A two-helix minibinder against a STAS domain-containing protein, swap by swap

What is the target, and how does the starting design sit on it? The target is a STAS domain-containing protein, and the design is a 68-residue minibinder made of two helices joined by a loop. Structures and outcomes here are computed, not measured: each effect on binding is a prediction, drawn from how a structure prediction model judged the interface.

Target sequence: MRASLQVSTQVGPGQAVLRLAGDCDEDTEQSLGESLTKVLAQAPPVLEIDLSGLNFGDSSLLHALLRALRAQESRQGRLVLRGPLSSRVRQLFRQSGTMGVFEDCLEEGGNDGSRRSGTTRSAGGSDVGEVAES
Starting binder sequence: SRTAADLERELDELEEELMRQWREFFRAQRRAGRDDDDDFPSREIRRRLQEALRRFIEKLREYVRARR

In silico complex, binder last:
């Protein structure tokens, strides 16, 4: 197992993107936290966290996503989580109880232009998304 | 301003509590060495995690409303 996390950022006039690739664990927690803090200091109206390159995450990933959610909601910004999620990250969301919350922020570009069934029911219960629009 | 500071402190406490429960859950899962028992520890611990998360989200929503 090679624990290696690559974090890159792109900051534009209406959006910031934080891309994560590899494995997110205790060894990478500080690096991820520092990158996130710098991006949030830019107060982007939209923050996208691209999880599509992430193979593994643990509680440090969950904490970073929670910090991002809290920061964006608090300033009425929007949080987007970019998928598709690896099976291990999806399982992390299931086991941690966060699937409902983070799925409302999740945008997967489907390999087939696929429609996410989550828009049928979960979208109606996404209060976090509505707060982000205010 | 004191009300906003109170809510931010409550959010900090709820965030820390949620982190404690996540770390405890995953630590317990590693000690058990199991992924095969769908009923344990997931039912009770999942409920506690979901409730802790729900409280955090409700408080966050309250905080956002108070700033309007």
């Amino acid at each position: 197992m090679r624990a290696s996390l690559q974090v890159s950022t792109q900051v534009g006039p209406g959006q910031a993107v934080l891309r994560l690739a590899g494995d997110c664990d205790e060894d990478t927690e500080q690096s991820l936290g520092e990158s996130l803090t710098k991006v949030l200091a830019q107060a982007p109206p939209v923050l996208e966290i691209d999880l599509s390159g992430l193979n593994f995450g643990d509680s440090s990933l969950l904490h970073a996503l929670l910090r991002a959610l809290r920061a964006q909601e608090s300033r009425q910004g929007r949080l987007v989580l970019r998928g598709p999620l690896s099976s291990r990250v999806r399982q992390l969301f299931r086991q941690s109880g966060t699937m409902g919350v983070f799925e409302d922020c999740l945008e997967e570009g489907g390999n087939d232009g696929s429609r996410r069934s989550g828009t049928t029911r979960s979208a109606g219960g996404s209060d976090v998304g509505e707060v982000a629009e205010s | 301003s004191r009300t906003a500071a109170d809510l931010e402190r409550e959010l900090d406490e709820l965030e820390e509590e949620l982190m404690r429960q996540w770390r405890e859950f995953f630590r317990a899962q590693r000690r058990a060495g199991r992924d095969d028992d769908d009923d344990f520890p997931s039912r009770e611990i999942r409920r506690r995690l979901q409730e802790a998360l729900r409280r955090f989200i409700e408080k966050l929503r309250e905080y956002v409303r108070a700033r309007r």

In the starting model, the binder's helix 1 lays Leu18, Trp22 and Phe26 over a greasy strip of target helix that includes Leu62 and Leu66. Nearby, binder Asp12 and Glu15 form salt bridges with the target's Arg70, and Leu11 packs on that same arginine. The binder's helix 2 places Leu49, Leu53 and Ile57 along target residues Ser96 to Val101, while Phe56 and Leu60 reach back to Arg70. This design is the first template; each variant is compared with the template of the moment.

What happens if the helix 1 residue resting on the target's Arg70 becomes acidic? The swap is L11D. Leu11 makes only nonpolar contact with that arginine.

Result: a large predicted loss, so the template keeps Leu11. Asp11 does form a salt bridge with Arg70, but Trp22 loses its hydrogen bond to the backbone of the target's Ser96. Asp12 and Glu15 already pair with Arg70, so a third acid probably adds little to offset the lost nonpolar surface.

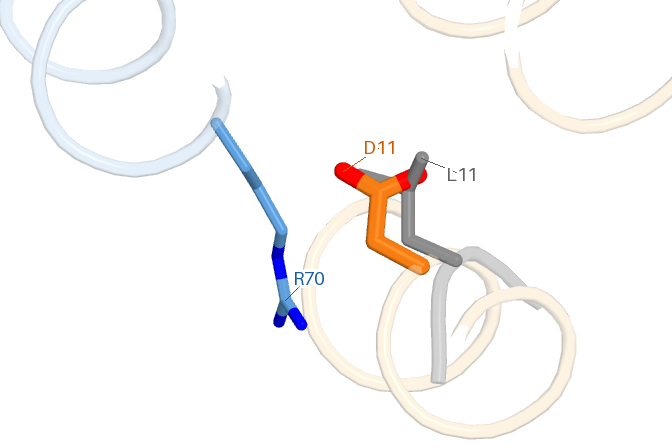
Close-up of L11D beside the target's Arg70, with the old side chain in gray, the new one in orange and the target in blue. Each close-up shows one of several predicted models, with close polar atoms joined by dashes; a bond that most other predictions lack is treated as absent in the text.

Can a smaller nonpolar residue replace Phe26 while helix 2 changes too? This variant combines F26V, Q50F and R67Q. Phe26, on helix 1, packs on the target's Leu62, Leu92 and Ser96; Gln50 packs on Gly97; Arg67 hydrogen-bonds to the backbone of Ser74.

Result: a predicted loss, and the template stands. Val26 is left with only slight contact at Ser59, and Trp22 loses its contacts with Ser96. Phe50 and Gln67 keep the old contacts of their positions. The shorter side chain at 26 may leave a gap, though the three swaps cannot be separated.

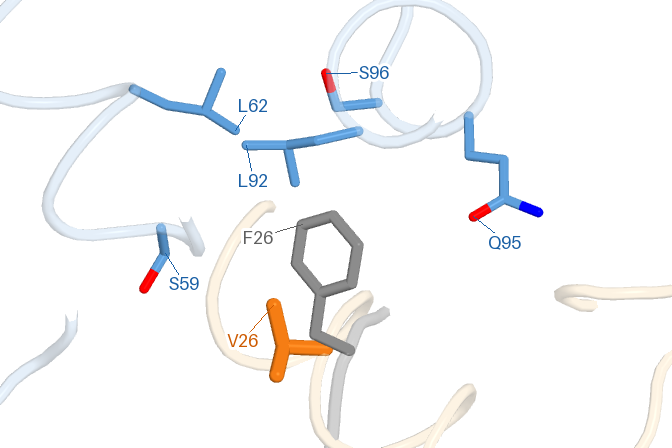
Close-up of F26V, with the target's Ser59, Leu62, Leu92, Gln95 and Ser96.

How much does the size of residue 18 matter? The swaps are L18V, Q29N and R61K. Leu18, on helix 1, packs on the target's Leu66. Gln29 has slight contact with Gln95, and Arg61 on helix 2 has no steady target contact.

Result: no real predicted change, so none of the three is carried forward. Val18 still packs on Leu66, consistent with one nonpolar side chain standing in for another. Asn29 and Lys61 have no steady contact with the target.

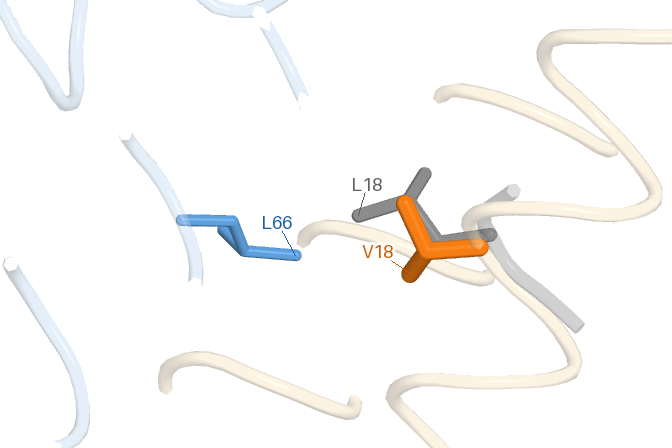
Close-up of L18V, with the target's Leu66.

Does adding a hydroxyl at position 26 help? F26Y comes with L60Q and R61K. Phe26 has the nonpolar contacts already described, Leu60 on helix 2 packs on the target's Arg70 and Glu73, and Arg61 touches nothing steadily.

Result: the prediction is level with the template, which remains in place. Tyr26 loses steady contact, while Gln60 keeps its packing and gains hydrogen bonds to Ser74 and the backbone of Arg70. Those gains may offset the loss at 26, but the variant does not isolate them.

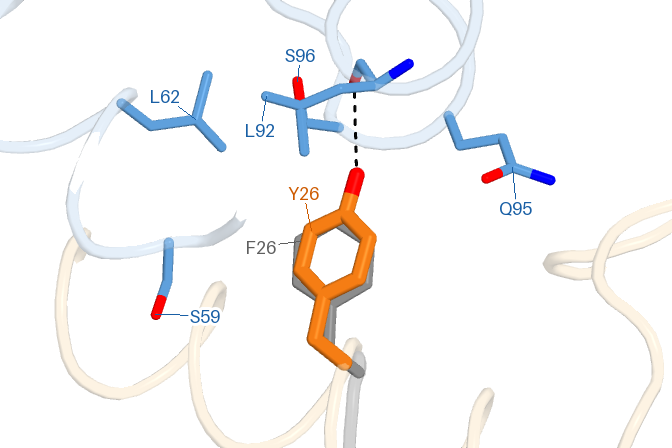
Close-up of F26Y, with the target's Ser59, Leu62, Leu92, Gln95 and Ser96.

What if position 26 becomes acidic, with nothing else altered? In F26D, a large aromatic ring resting on Leu62, Leu92 and Ser96 gives way to a short, charged side chain.

Result: a predicted gain, and Asp26 enters the template. It hydrogen-bonds to the target's Ser59, both side chain and backbone. This comes despite two nearby target acids, Glu26 and Asp58, and despite Trp22 losing its contacts with Ser96. The likely reason is that a small polar group suits the serine better than a ring does.

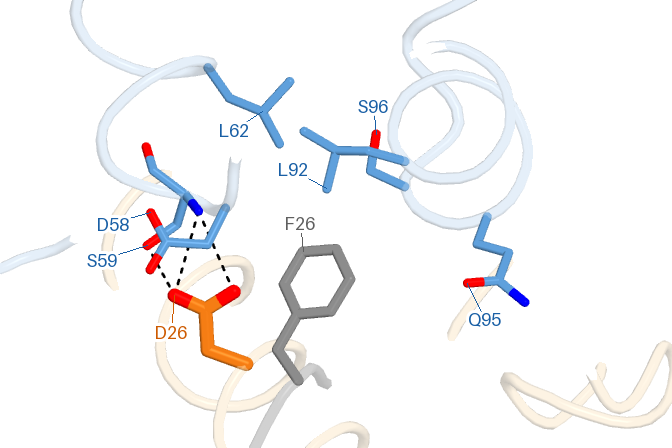
Close-up of F26D, with the target's Asp58, Ser59, Leu62, Leu92, Gln95 and Ser96.

With Asp26 in place, is an acid at position 11 any more welcome? L11D is made again, replacing the leucine that packs on the target's Arg70.

Result: again a large predicted loss, and Leu11 stays. Asp11 now has only slight contact with Arg70 and forms no salt bridge, while Tyr63 on helix 2 loses its packing on Ser74. Giving up nonpolar surface is the likely cost.

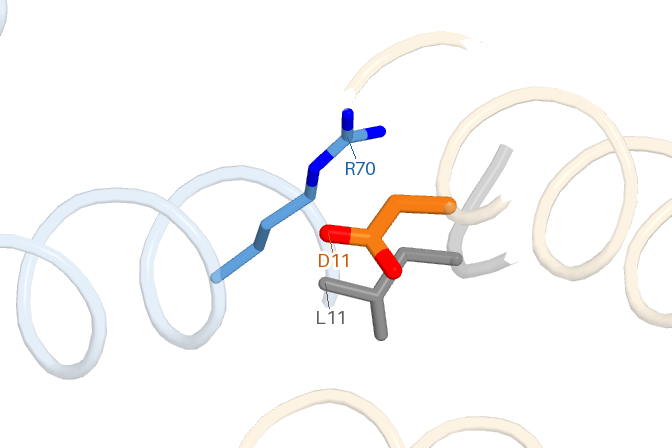
Close-up of L11D in the template carrying Asp26, with the target's Arg70.

Could an aromatic ring do the work of Glu15? The swap is E15Y, in the middle of helix 1. Glu15 forms a salt bridge with the target's Arg70, hydrogen-bonds to His63 and packs on Leu66.

Result: a large predicted loss; the template is unchanged. The binder shifts on the target, Tyr15 keeps only slight contact with His63, and Leu18 comes away from Leu66. Tyrosine has no negative charge to pair with the arginine, and its bulk may be what moves the binder.

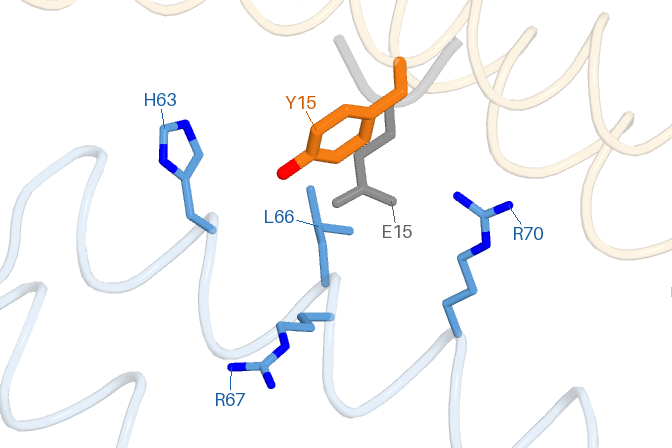
Close-up of E15Y, with the target's His63, Leu66, Arg67 and Arg70.

What do smaller side chains do at three contact positions together? The variant carries D26A, L53A and F56V. Asp26 hydrogen-bonds to the target's Ser59, Leu53 packs on Thr98 and Val101, and Phe56 packs on Leu66 and Arg70.

Result: a large predicted loss, so all three are dropped. Ala26 and Ala53 keep only slight contacts, and Val56 holds Leu66 but not Arg70. Less buried surface and the missing hydrogen bonds both fit the outcome; their shares are unknown.

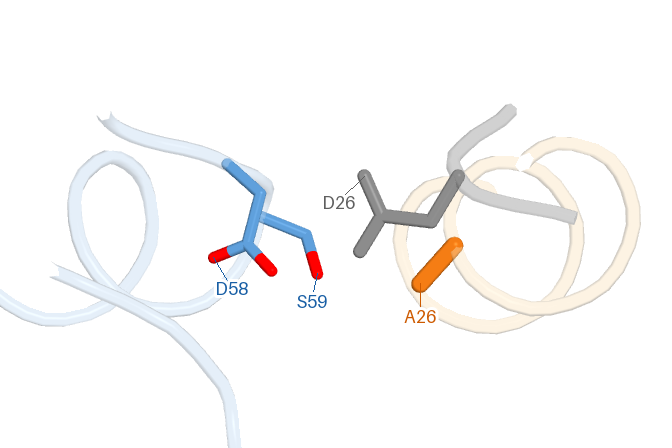
Close-up of D26A, with the target's Asp58 and Ser59.

Will position 18 accept a polar side chain? L18Q is tested alone, at the leucine that packs on the target's Leu66.

Result: a large predicted loss, and Leu18 remains. Gln18 makes only slight contact with Leu66. Placing a polar amide against a leucine probably costs more than it returns, whereas the nonpolar valine tried here kept its packing.

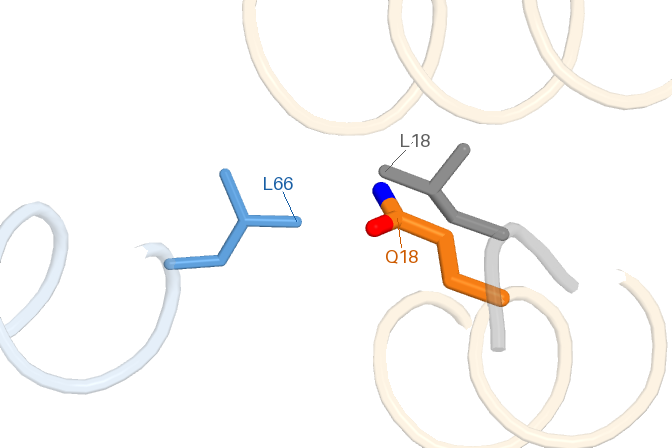
Close-up of L18Q, with the target's Leu66.

Does Asp12 need its charge? D12Q replaces a helix 1 acid that forms a salt bridge with the target's Arg70.

Result: predicted binding holds steady, and the template keeps Asp12. Gln12 hydrogen-bonds to Arg70 instead. Glu15 still supplies a negative charge there, which may be why a neutral polar residue suffices at 12.

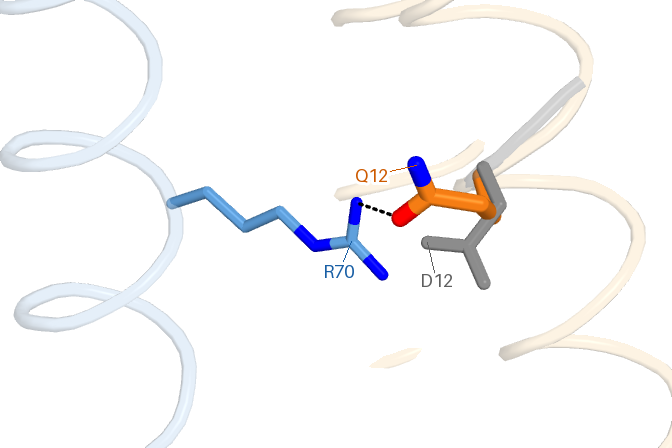
Close-up of D12Q, with the old binder laid onto the new pose and the target's Arg70 shown.

Is a nonpolar residue useful near the end of helix 1? The swap is Q29L; in the template, Gln29 hydrogen-bonds to the target's Gln95.

Result: neither gain nor loss of note is predicted, and Gln29 stays. Leu29 has only slight contact with Gln95, and the backbone of Phe40 in the binder's loop loses its hydrogen bond to the same residue. The contacts alone do not explain why this costs so little.

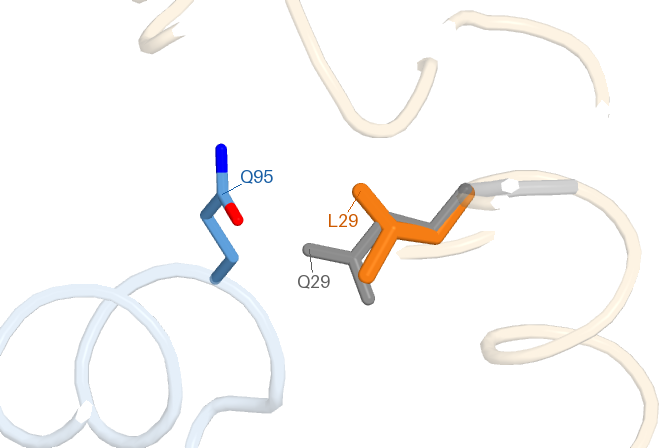
Close-up of Q29L, with the target's Gln95.

How much does Tyr63 contribute? Y63N trims a helix 2 residue that packs on the target's Ser74.

Result: about even with the template, which is kept. Asn63 has no steady target contact, but Glu8 on helix 1 gains a salt bridge with Arg70, which may compensate.

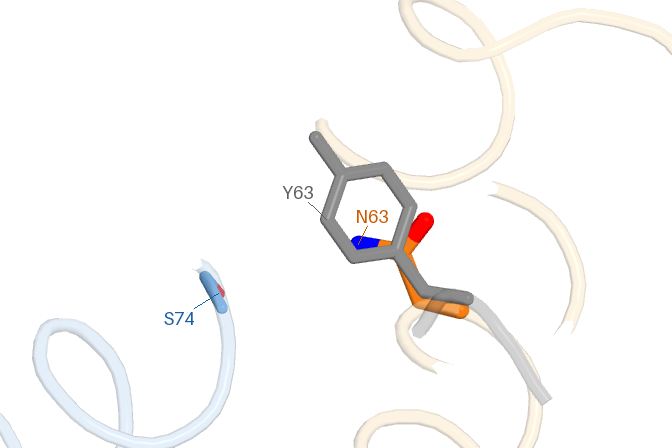
Close-up of Y63N, with the target's Ser74.

Can position 11 take a differently shaped nonpolar residue? L11I is combined with L7V and R34N. Leu11 packs on the target's Arg70 and Leu7 has no steady contact. Arg34, in the loop, packs on the target's Arg88, a residue of like charge.

Result: no meaningful predicted change, and the template stands. Ile11 still packs on Arg70, as expected of a similar nonpolar side chain. Asn34 and Val7 make no steady contact.

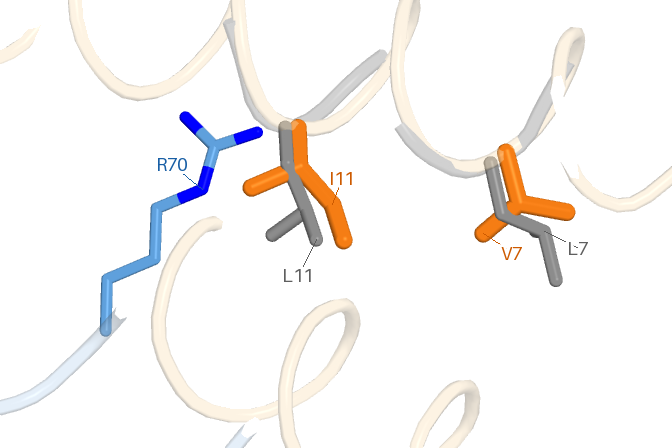
Close-up of L11I and L7V, with the old binder laid onto the new pose and the target's Arg70 shown.

Would a larger, aromatic residue at 11 cover the target's Arg70 better than leucine? The swap is L11Y, made alone.

Result: a large predicted loss, so Leu11 is retained. Tyr11 does pack on Arg70, but Asp12 and Glu15 both lose their salt bridges with it, and Leu18 loses Leu66. The added bulk probably disturbs its neighbors.

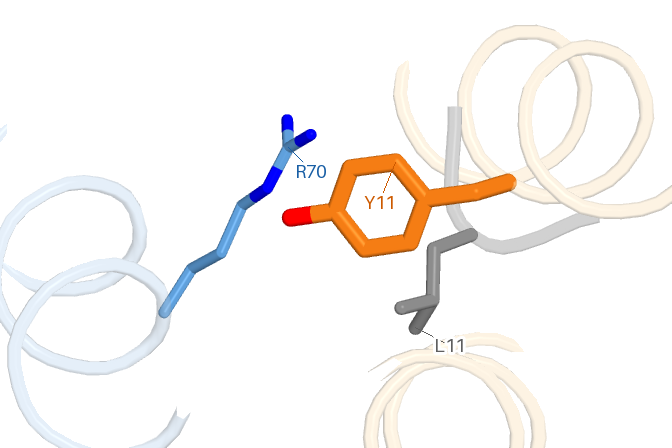
Close-up of L11Y, with the target's Arg70.

How does an acid at 11 fare alongside changes elsewhere? This variant joins L11D to R34N and V64N. Leu11 packs on the target's Arg70, Arg34 on Arg88, and Val64 of helix 2 on Glu73.

Result: a large predicted loss, and nothing is carried forward. Asp11 still packs on Arg70 without a salt bridge, Asn34 has no steady contact, and Asn64 hydrogen-bonds to Glu73. Lost nonpolar character at 11 is the likeliest cause, since L11D alone falls just as clearly.

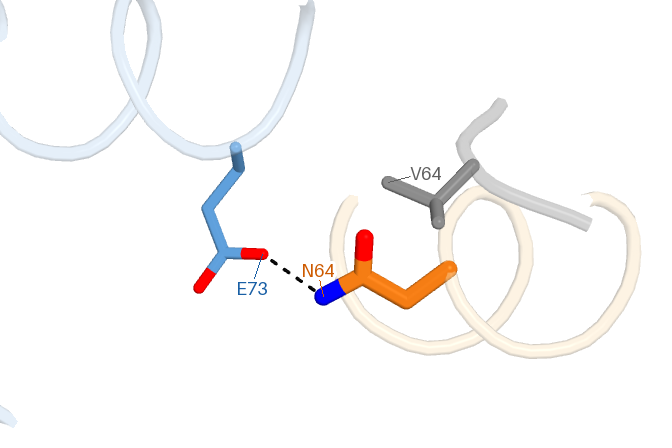
Close-up of V64N, with the old binder laid onto the new pose and the target's Glu73 shown.

What about a smaller ring at position 63? In Y63H, histidine replaces the tyrosine packed on the target's Ser74.

Result: roughly a tie, with Tyr63 kept. His63 has slight contact with Ser74, and binder Glu8 again gains a salt bridge with Arg70. As with asparagine, this edge position seems tolerant.

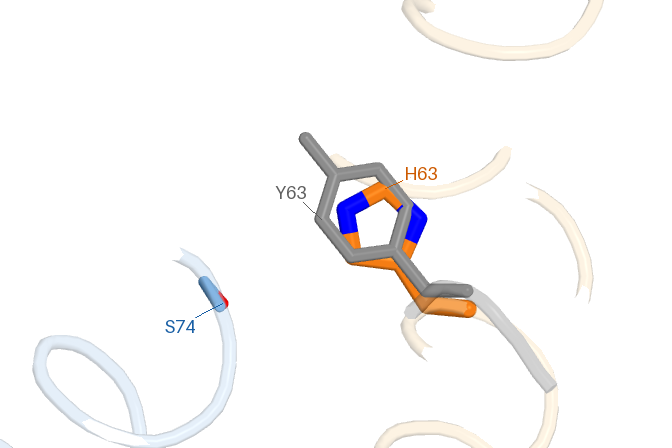
Close-up of Y63H, with the target's Ser74.

Can Trp22 be traded for a smaller aromatic? W22F arrives with F40P and R67K. Trp22 packs on the target's Leu62, Leu66 and Thr98; Phe40 gives a backbone hydrogen bond to Gln95; Arg67 hydrogen-bonds to the backbone of Ser74.

Result: no clear predicted difference, and the template holds. Phe22 keeps Leu62 and Leu66 and adds Ser59, so an aromatic ring still covers the greasy strip. Lys67 keeps its hydrogen bond, while Pro40 loses steady contact.

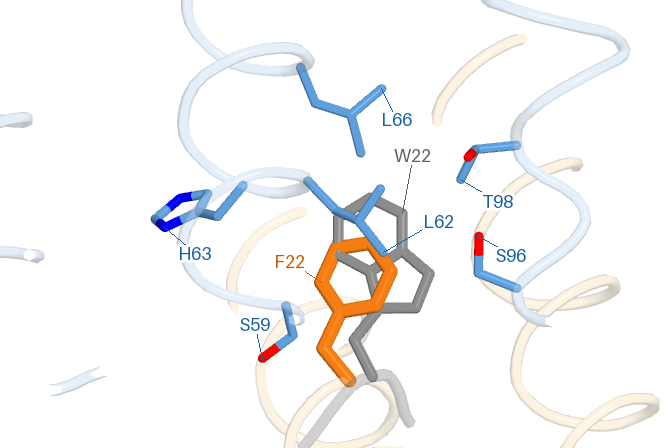
Close-up of W22F, with the target's Ser59, Leu62, His63, Leu66, Ser96 and Thr98.

What follows from trimming helix 1 and altering the loop together? The swaps are M19A, R34N and P41V. Met19 packs on the target's His63, Arg34 lies against like-charged Arg88, and Pro41 packs on Gln95.

Result: a predicted gain, and all three swaps join the template. Ala19 still packs on His63, Asn34 on Arg88 without the like charge, and Val41 adds a backbone hydrogen bond to Gln95. Trp22 also regains its contacts with Ser96. Easing the charge clash may help, but no swap can be credited alone.

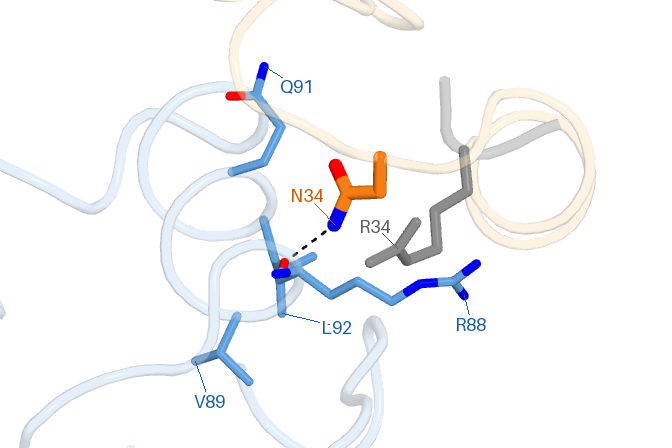
Close-up of R34N, with the old binder laid onto the new pose and the target's Arg88, Val89, Gln91 and Leu92 shown.

Which design is best overall? It is this last variant, carrying F26D, M19A, R34N and P41V, with a large predicted gain over the start.

Final binder sequence: SRTAADLERELDELEEELARQWREFDRAQRRAGNDDDDDFVSREIRRRLQEALRRFIEKLREYVRARR

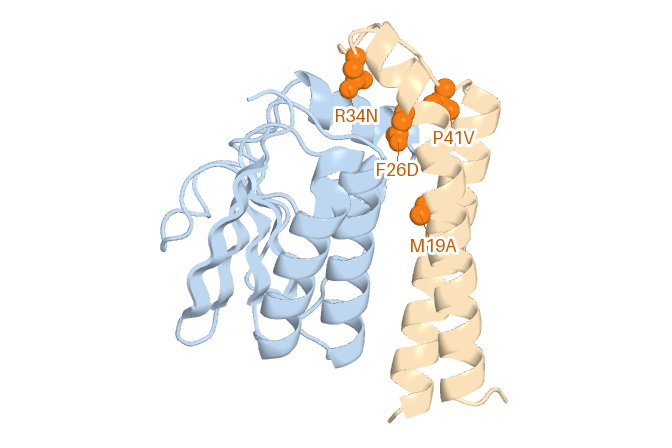
The whole final complex, with the target in pale blue, the binder in pale orange and the side chains that differ from the start as orange spheres.

What does this target want from a binder? The predictions favor a nonpolar, aliphatic residue at 11, against the target's Arg70: leucine serves, isoleucine held level in company, and aspartate and tyrosine fell far. They favor glutamate at 15, for Arg70 and His63, while position 12 can be acidic or simply polar. At 18, facing Leu66, they favor a nonpolar side chain and disfavor glutamine. An aromatic at 22 covers Leu62 and Leu66; phenylalanine held level there, though only alongside other swaps.

At 26, aspartate is favored for its hydrogen bonds to Ser59, over the phenylalanine it replaced. On helix 2, keeping Leu53 and Phe56 large looks prudent, though they were trimmed only together with Asp26. Position 63 is forgiving. In the loop, a neutral residue at 34 near Arg88 and valine at 41 near Gln95 belong to the best design, but their separate worth is unsettled. What the predictions advise against most clearly is polar or charged groups replacing the leucines at 11 and 18, and bulky rings at 11 or 15.